This site on an ATPase from a Gemmatimonadota bacterium poses a mixed chemical problem. Its strands offer backbone groups that need hydrogen-bond partners, while the surrounding surface sets hydrophobic side chains beside charged ones. The binder, a 92-residue minibinder, has to cover that surface without stranding polar groups away from water. All structures and binding effects here are computed predictions rather than measurements.

The target sequence: MLADEINRAPPRTQSGLLQAMEEGEVSLDDTTFQLPQPFMVMATQNPLEHHGTYPLPESQVDRFLMRLTIGYPGESAERQILMESTKEDPWEDRIKAVLEPAQVVWFQQKVSEVEVEDSLVGYVMDIVQRTRVDARLQMGVSPRGAIGLLGASRAYALLSGRDFLVPSDVQKLAIPCLAHRILPVGAAAASHEAHEEAGAIVQDILQDVAVPV

The starting binder: GDDDDDDDTTVTIRFERDDDGKAAVVIRVRDDDGDVEIVVDEIMFGQSKDNFIFAALLLRLQEEAEENNAVARLEIDGNGRFSAVLKPRARR

In silico complex, binder last:
């Protein structure tokens, strides 16, 4: 499911999407429907568009597992993308991999089986707790954020051909999984500058927390 | 058997870079009525067990595109089949 420009959706629409993301179900009037499995929700947000927007409250943004910040395309990149989209198939020398739905479900079930040593759980918790006491932040990472980081790190390890977690998995996932969950002091929510500052603060914390061996 | 005949929609996510190294993401939705393409600078995923693999896969594809100076595409068809494509960019 794709929720394009979620910050333009009215608050009621945003709330319905969040229910689907967390519960795997949607409510219509007094009736609740179970969503098919696997169920994936992907939302887009354009922080550079300012008119007619309804920024997500920080508590609602915390319900998202991950934010991949891609960077703003330059004019030439955007032009090139538009030109390539008019071609029938520009991908003749491409490498292609295929995953069937049953393989996706199998991998999702295997994520919980990825081994995590106690020292790595402690590492995740040290990172998370540093966000809660950092003077640059008015809002630190919740327990939901810690669970999300660990789960995504396990999935990354699995896709890397491992059945155990290493510190570099956590380091890879920290900014995507945590930066949207924190709020720098004096920053306006959903601003481009708050976005970048949050990522930089997470990076600083990663550099300061002891990495287990 | 599948008795849902409205699932011929395809979603494609492309990770691209310009000459200056700036990243761009293009999301394409293709169905019976045509194509829609959206250029975005961020993607967010809901937190559930089912999204851990999807999110990790997209992050992995983004890294592969960056490391190989390549364009990456993830395609999800109406049957839920995942296809990943990595095309080396021309010299920059």
């Amino acid at each position: 499911m794709l929720a394009d420009e979620i910050n333009r959706a009215p608050p009621r629409t945003q709330s319905g999407l969040l229910q689907a993301m967390e519960e795997g179900e949607v409510s219509l009037d007094d009736t609740t429907f179970q969503l098919p499995q696997p169920f994936m929700v992907m939302a887009t947000q354009n922080p550079l568009e300012h008119h007619g927007t309804y920024p997500l409250p920080e508590s609602q943004v915390d319900r998202f597992l991950m934010r991949l910040t891609i960077g703003y395309p330059g004019e030439s990149a955007e032009r090139q993308i538009l030109m390539e989209s008019t071609k029938e198939d520009p991908w003749e020398d491409r490498i292609k991999a295929v995953l069937e739905p049953a393989q996706v479900v199998w991998f999702q079930q295997k994520v919980s089986e990825v081994e995590v040593e106690d020292s790595l759980v402690g590492y995740v918790m040290d990172i998370v707790q540093r966000t809660r006491v950092d003077a640059r932040l008015q809002m630190g990472v919740s327990p939901r954020g810690a669970i999300g980081l660990l789960g995504a790190s396990r999935a990354y390890a699995l896709l890397s051909g491992r059945d155990f977690l290493v510190p570099s998995d956590v380091q890879k996932l920290a900014i995507p999984c945590l930066a949207h969950r924190i709020l720098p002091v004096g920053a306006a929510a959903a601003s481009h500058e708050a976005h970048e500052e949050a990522g930089a603060i997470v990076q600083d914390i990663l550099q300061d927390v002891a990495v287990p061996v | 058997g599948d008795d849902d005949d409205d699932d011929d929609t395809t979603v494609t996510i492309r990770f691209e870079r310009d000459d200056d190294g700036k990243a761009a993401v293009v999301i394409r939705v293709r169905d019976d009525d045509g194509d829609v393409e959206i250029v975005v600078d961020e993607i967010m995923f809901g937190q559930s067990k089912d999204n851990f693999i999807f999110a990790a896969l997209l992050l992995r594809l983004q890294e592969e595109a960056e490391e190989n100076n390549a364009v990456a595409r993830l395609e999800i068809d109406g049957n839920g089949r995942f296809s990943a494509v990595l095309k080396p960019r021309a010299r920059r």

At the start, binder strand 4 (residues 42 to 46) pairs with the target strands around M42 and M66. The binder's helix lies against target A155 and Y156, and its strand 6 runs along target A97 to L99. Each substitution is made on the best design so far and compared with it.

## Trial 1: Position 71

Changing V to I at position 71, in a binder loop, leaves the ranking about the same. Valine rests against target W91, whereas isoleucine finds no consistent partner. That contact appears to contribute little, and valine stays.

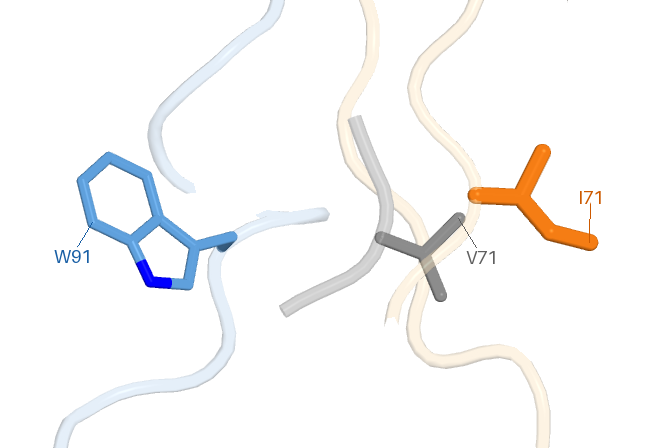
V to I at position 71 beside target W91, with the old side chain gray, the new one orange and target residues blue. Throughout, dashed lines are the polar contacts of just the one model drawn; the description keeps to bonds found in a majority of the models.

## Trial 2: Position 83

With S to N at position 83, in strand 6, the design ranks much as before. Serine only grazes target K96, A97 and V98. The variant cannot be placed reliably, so there is no structural explanation to offer, and serine is kept.

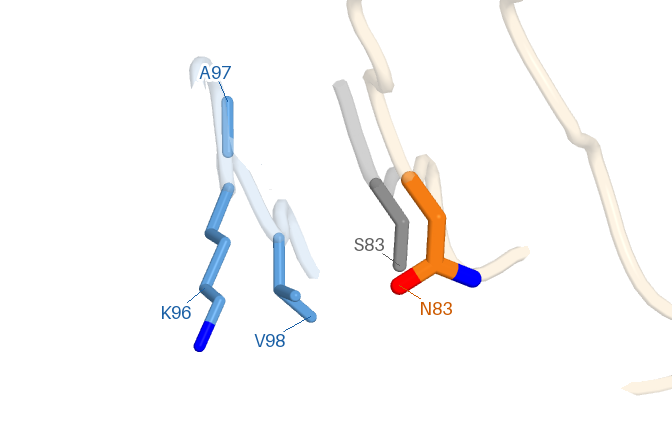
S to N at position 83, with target K96, A97 and V98.

## Trial 3: Position 48

The loop substitution S to L at position 48 makes no real difference to the ranking. Serine hardly reaches target M21 and F39; leucine settles against both and extends to E23 and G24. Binder K87 also picks up target R94. Added contact is not automatically an improvement, and serine remains.

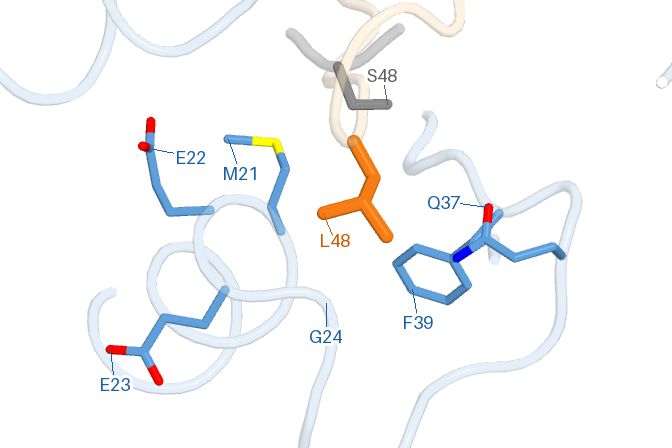
S to L at position 48, near target M21, E23, G24 and F39.

## Trial 4: Position 85

In strand 6, V to I at position 85 ranks about level with the starting design. The side chain trades target W91 for D93, while binder E42 gains target T69 and binder F82 loses its packing against target L99. The extra methylene seems only to redistribute contacts, and it is not adopted.

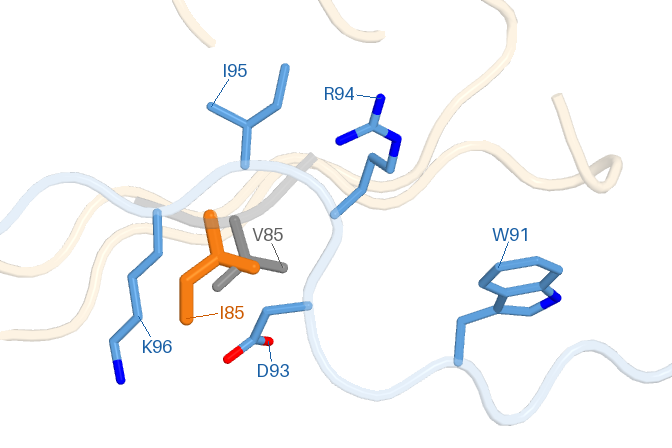
V to I at position 85, with target W91, D93 and K96.

## Trial 5: Position 45

Substituting F to I at position 45, in strand 4, ranks better. Phenylalanine touches target M42, M66 and L68. Isoleucine keeps only M66 among these, but preserves the backbone hydrogen bonds to target L65 and M66. Binder L58 now reaches target L68, although binder D50, I53 and V71 lose packing against target Q108, L159 and W91, respectively.

Beta-branched residues favor strands, so isoleucine may support the pairing while leaving room for the binder's helix to approach. This becomes the best design so far.

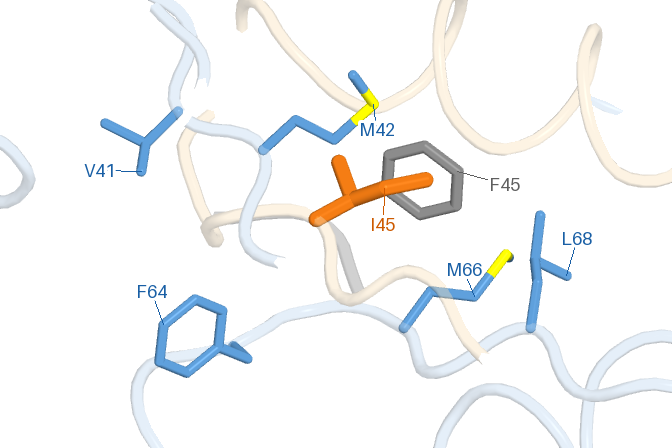
F to I at position 45, among target M42, M66 and L68.

## Trial 6: Position 87

On the design carrying I45, K to W at position 87 ranks neither better nor worse. The loop lysine lies against target W91, while tryptophan meets target R94 instead, and binder L86 loses target I95. The large ring apparently offers no net advantage, so lysine stays.

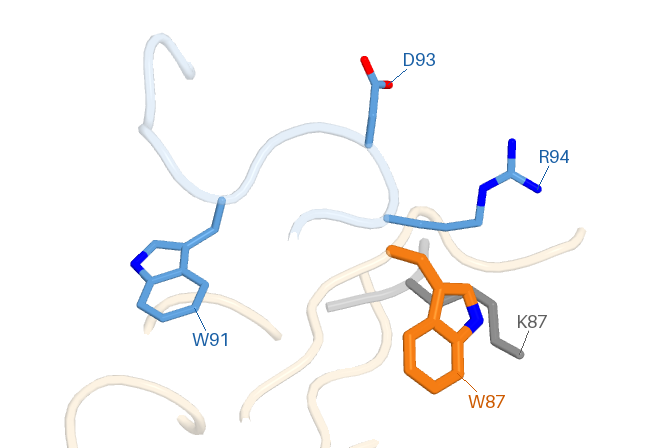
K to W at position 87, with target W91, D93 and R94.

## Trial 7: Position 66

The ranking holds steady with E to A at position 66, in the helix. Glutamate contacts target S76, whereas alanine merely brushes target I81, and binder L86 again comes away from target I95. The glutamate side chain looks dispensable, but the substitution is not carried forward.

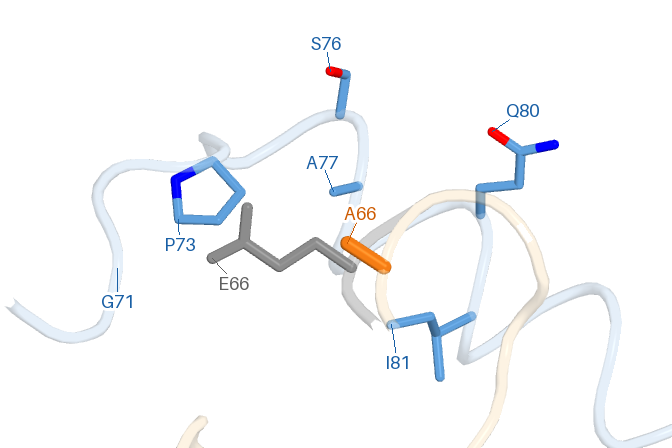
E to A at position 66, near target S76, Q80 and I81.

## Trial 8: Position 53

Also in the helix, I to V at position 53 gives about the same rank. Isoleucine spans target F107, Q108, V111 and A155, while the shorter valine reaches only F107 and Q108. The patch seems to tolerate a slightly smaller hydrophobic residue. Isoleucine is retained.

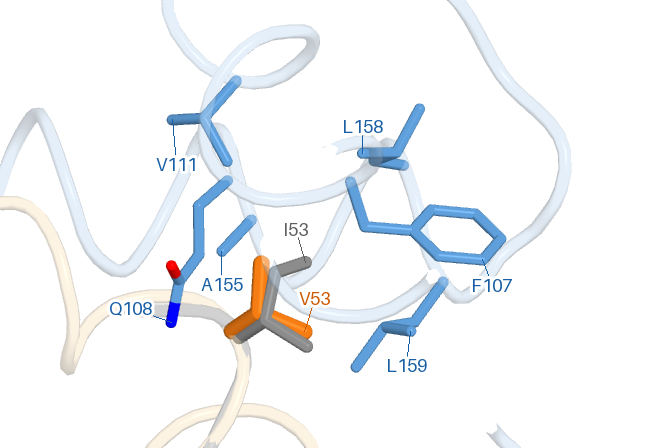
I to V at position 53, facing target F107, Q108, V111 and A155.

## Trial 9: Position 23

Going from A to L at position 23, in strand 2, has no appreciable effect on rank. Alanine skims target I70 and G71, and even leucine only skims I70. Binder L86 loses target I95 as well. The added bulk finds little to fill, and alanine stays.

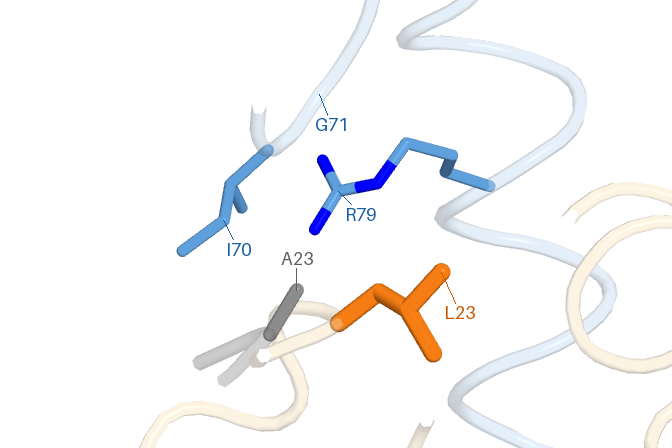
A to L at position 23, with target I70, G71 and R79.

## Trial 10: Position 47

Just past strand 4, Q to D at position 47 ranks on a par with the best design so far. Glutamine hydrogen-bonds to target R181 and the backbone of target R144. Aspartate exchanges those bonds for a salt bridge to R144 and added contact with target R63 and F64, keeping the backbone bond to R63. The gains and losses plausibly cancel, and glutamine remains.

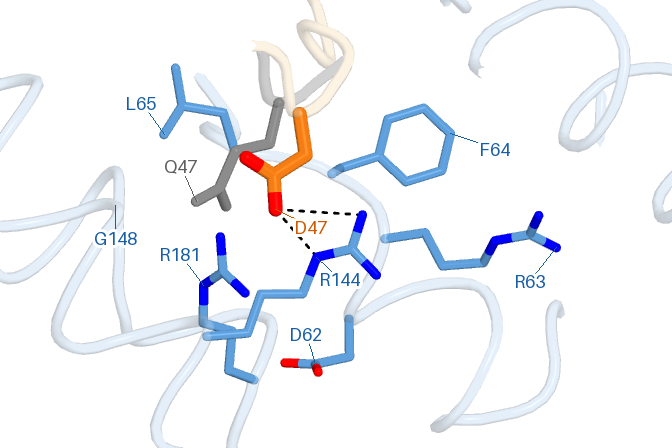
Q to D at position 47, among target R63, F64, R144 and R181.

## Trial 11: Position 42

A charge reversal in strand 4, E to K at position 42, leaves the rank essentially unchanged. Glutamate forms a salt bridge with target R67, hydrogen-bonds to Q45 and touches T69. Lysine loses the bridge but still lies along R67 and makes a backbone bond with Q45. The ion pair seems to matter little, perhaps because water competes for it. Glutamate is kept.

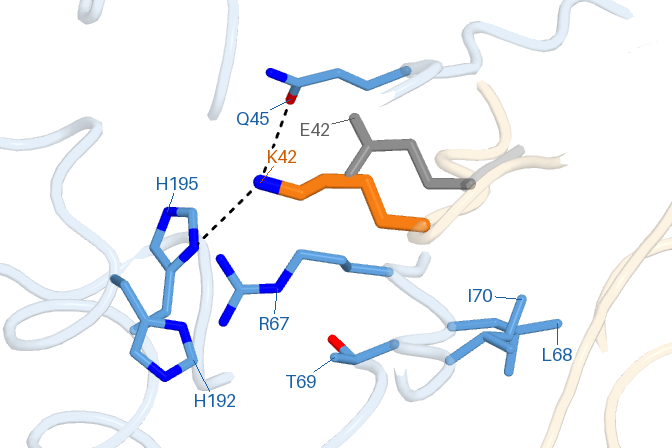
E to K at position 42, with target Q45, R67 and T69.

## Trial 12: Position 85

With V to D at position 85, the design ranks better. In this background valine contacts target K96, and so does aspartate, while binder L86 loses target I95. The contacts alone do not explain the gain. A negative charge near K96 may help, which would fit isoleucine's lack of effect earlier, but no salt bridge is seen. D85 joins I45 in the best design so far.

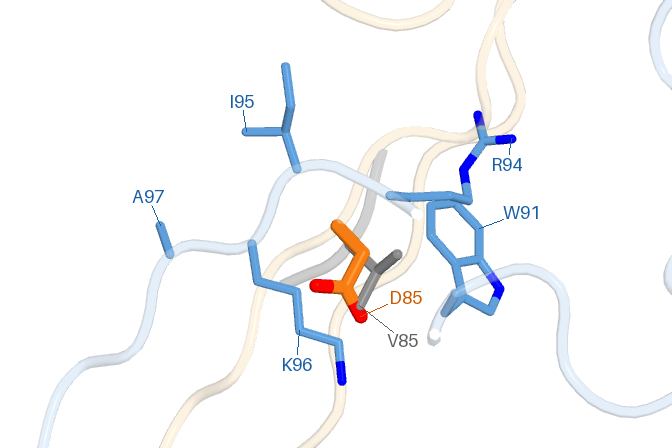
V to D at position 85, near target R94, I95 and K96.

## Trial 13: Position 42

Changing E to S at position 42 produces a similar ranking. Serine stays against target R67 and T69 without the salt bridge or the hydrogen bond to target Q45. Elsewhere, binder A55 gains target L65 and binder L86 recovers target I95. Together with the lysine result, this suggests that charge matters little here. Glutamate again stays.

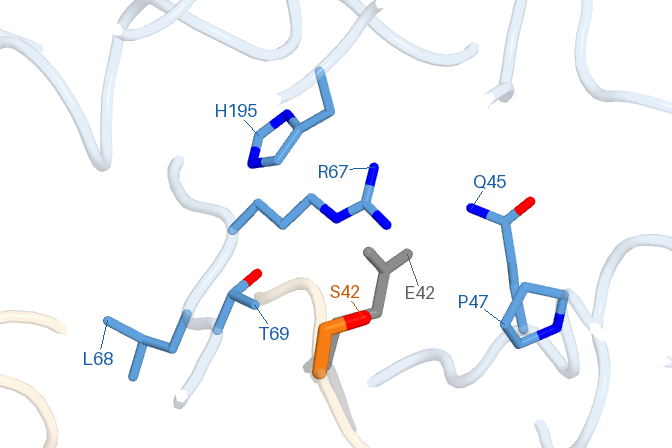
E to S at position 42, beside target Q45, R67 and T69.

## Trial 14: Position 56

In the helix, A to Q at position 56 ranks far worse. Alanine nestles against target A155 and Y156. Glutamine keeps both, reaches target L159 and hydrogen-bonds to the backbone of target A152. Contacts also shift widely: binder I53 loses target A155, binder L59 loses target L173, and binder E42 loses its bond to target Q45, while new contacts appear at target L68, P73 and I81.

The likely reading is that a long polar side chain disturbs a close fit between helices, at a cost its hydrogen bond cannot repay. Alanine is retained.

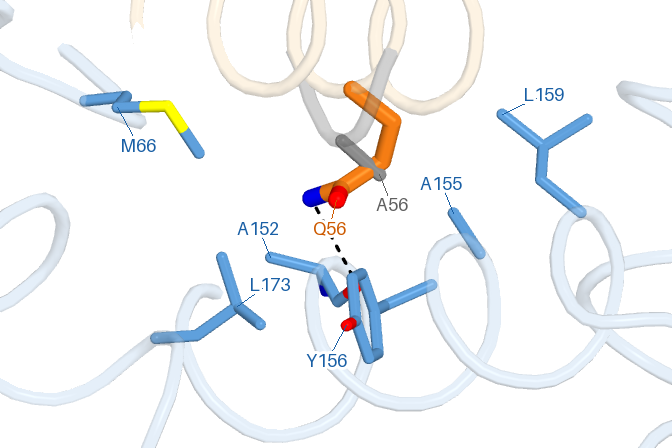
A to Q at position 56, facing target A152, A155, Y156 and L159.

## Trial 15: Position 57

One residue along, L to Y at position 57 also ranks much worse. Both side chains contact target L159, and the variant even adds contacts elsewhere with target F64, L65 and L99, so the contacts do not account for the drop. A rigid ring with a hydroxyl may suit this space poorly. Leucine stays.

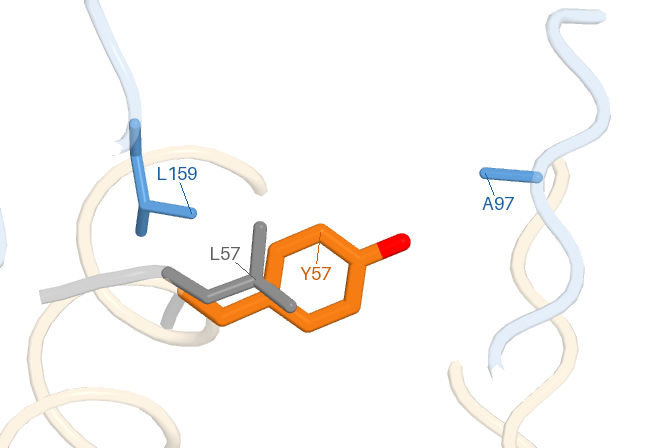
L to Y at position 57, with target A97 and L159.

## Trial 16: Position 43

After I to D at position 43, in strand 4, the design ranks far worse. Isoleucine sits against target M42 while its backbone pairs with target L68. The variant has no trustworthy placement, so its contacts are unknown. Aspartate is a poor strand former and costly to bury beside methionine, and either property could undermine the pairing. Isoleucine is kept.

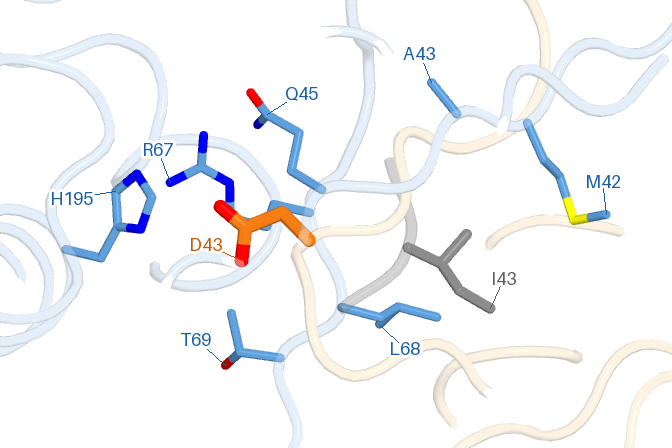
I to D at position 43, with the variant laid onto the earlier design's pose near target M42 and L68.

## Trial 17: Position 82

In strand 6, F to W at position 82 ranks better. Phenylalanine contacts target M40 and V104 and makes a backbone hydrogen bond with target L99. Tryptophan preserves all of this and also lies against L99. Binder A55 and L86 gain target L65 and I95, respectively, and the backbone of binder E67 bonds to target Q80, while binder I53 loses target Q108. The larger ring probably fills this hydrophobic patch more completely, and it is carried forward.

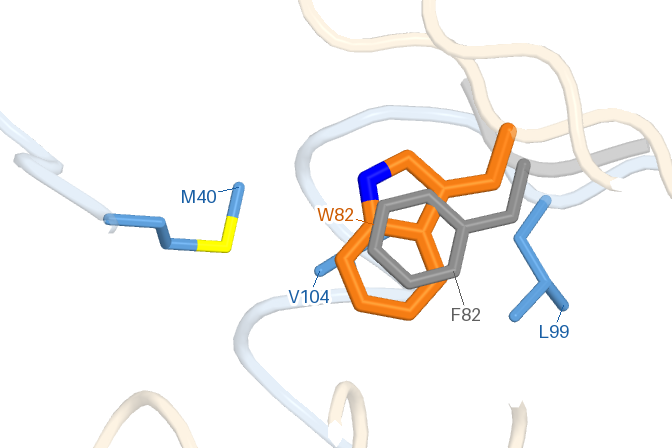
F to W at position 82, among target M40, L99 and V104.

## What this target wants

The overall best design combines F to I at position 45, V to D at position 85 and F to W at position 82. It ranks far better than the start, and its interface is predicted with confidence.

Its sequence: GDDDDDDDTTVTIRFERDDDGKAAVVIRVRDDDGDVEIVVDEIMIGQSKDNFIFAALLLRLQEEAEENNAVARLEIDGNGRWSADLKPRARR

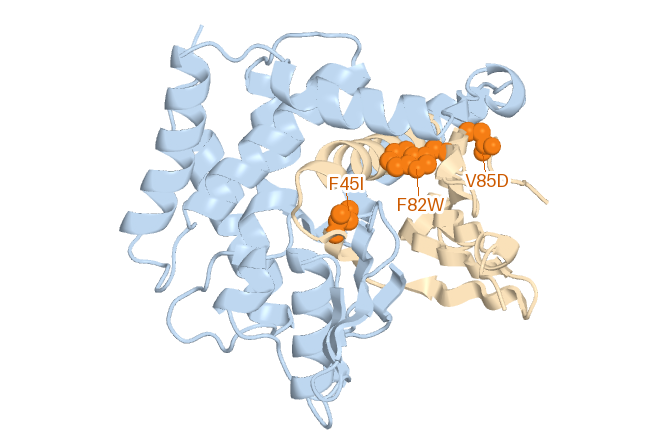
The final complex, with the target pale blue, the binder pale orange and the side chains that differ from the start as orange spheres.

The predictions favor a binder that pairs its backbone with the target's strands and supports that pairing with well-sized hydrophobic side chains. In strand 4, that means isoleucine at position 43 against target M42, and isoleucine over phenylalanine at position 45 against target M66. In the helix, they favor a small alanine at position 56 against target A155 and Y156, and an aliphatic leucine at position 57 against target L159. Strand 6 does best with a large aromatic at position 82 and an acidic residue at position 85, near target K96.

Binder positions 42 and 47 tolerate the polar alternatives tried, and extra bulk at 23, 48, 71 or 87 brings no predicted benefit. The changes to avoid are aspartate at 43, a long polar side chain at 56 and tyrosine at 57. Additional contacts alone are a poor guide here: the predictions favor side chains whose size and polarity match the particular patch they face.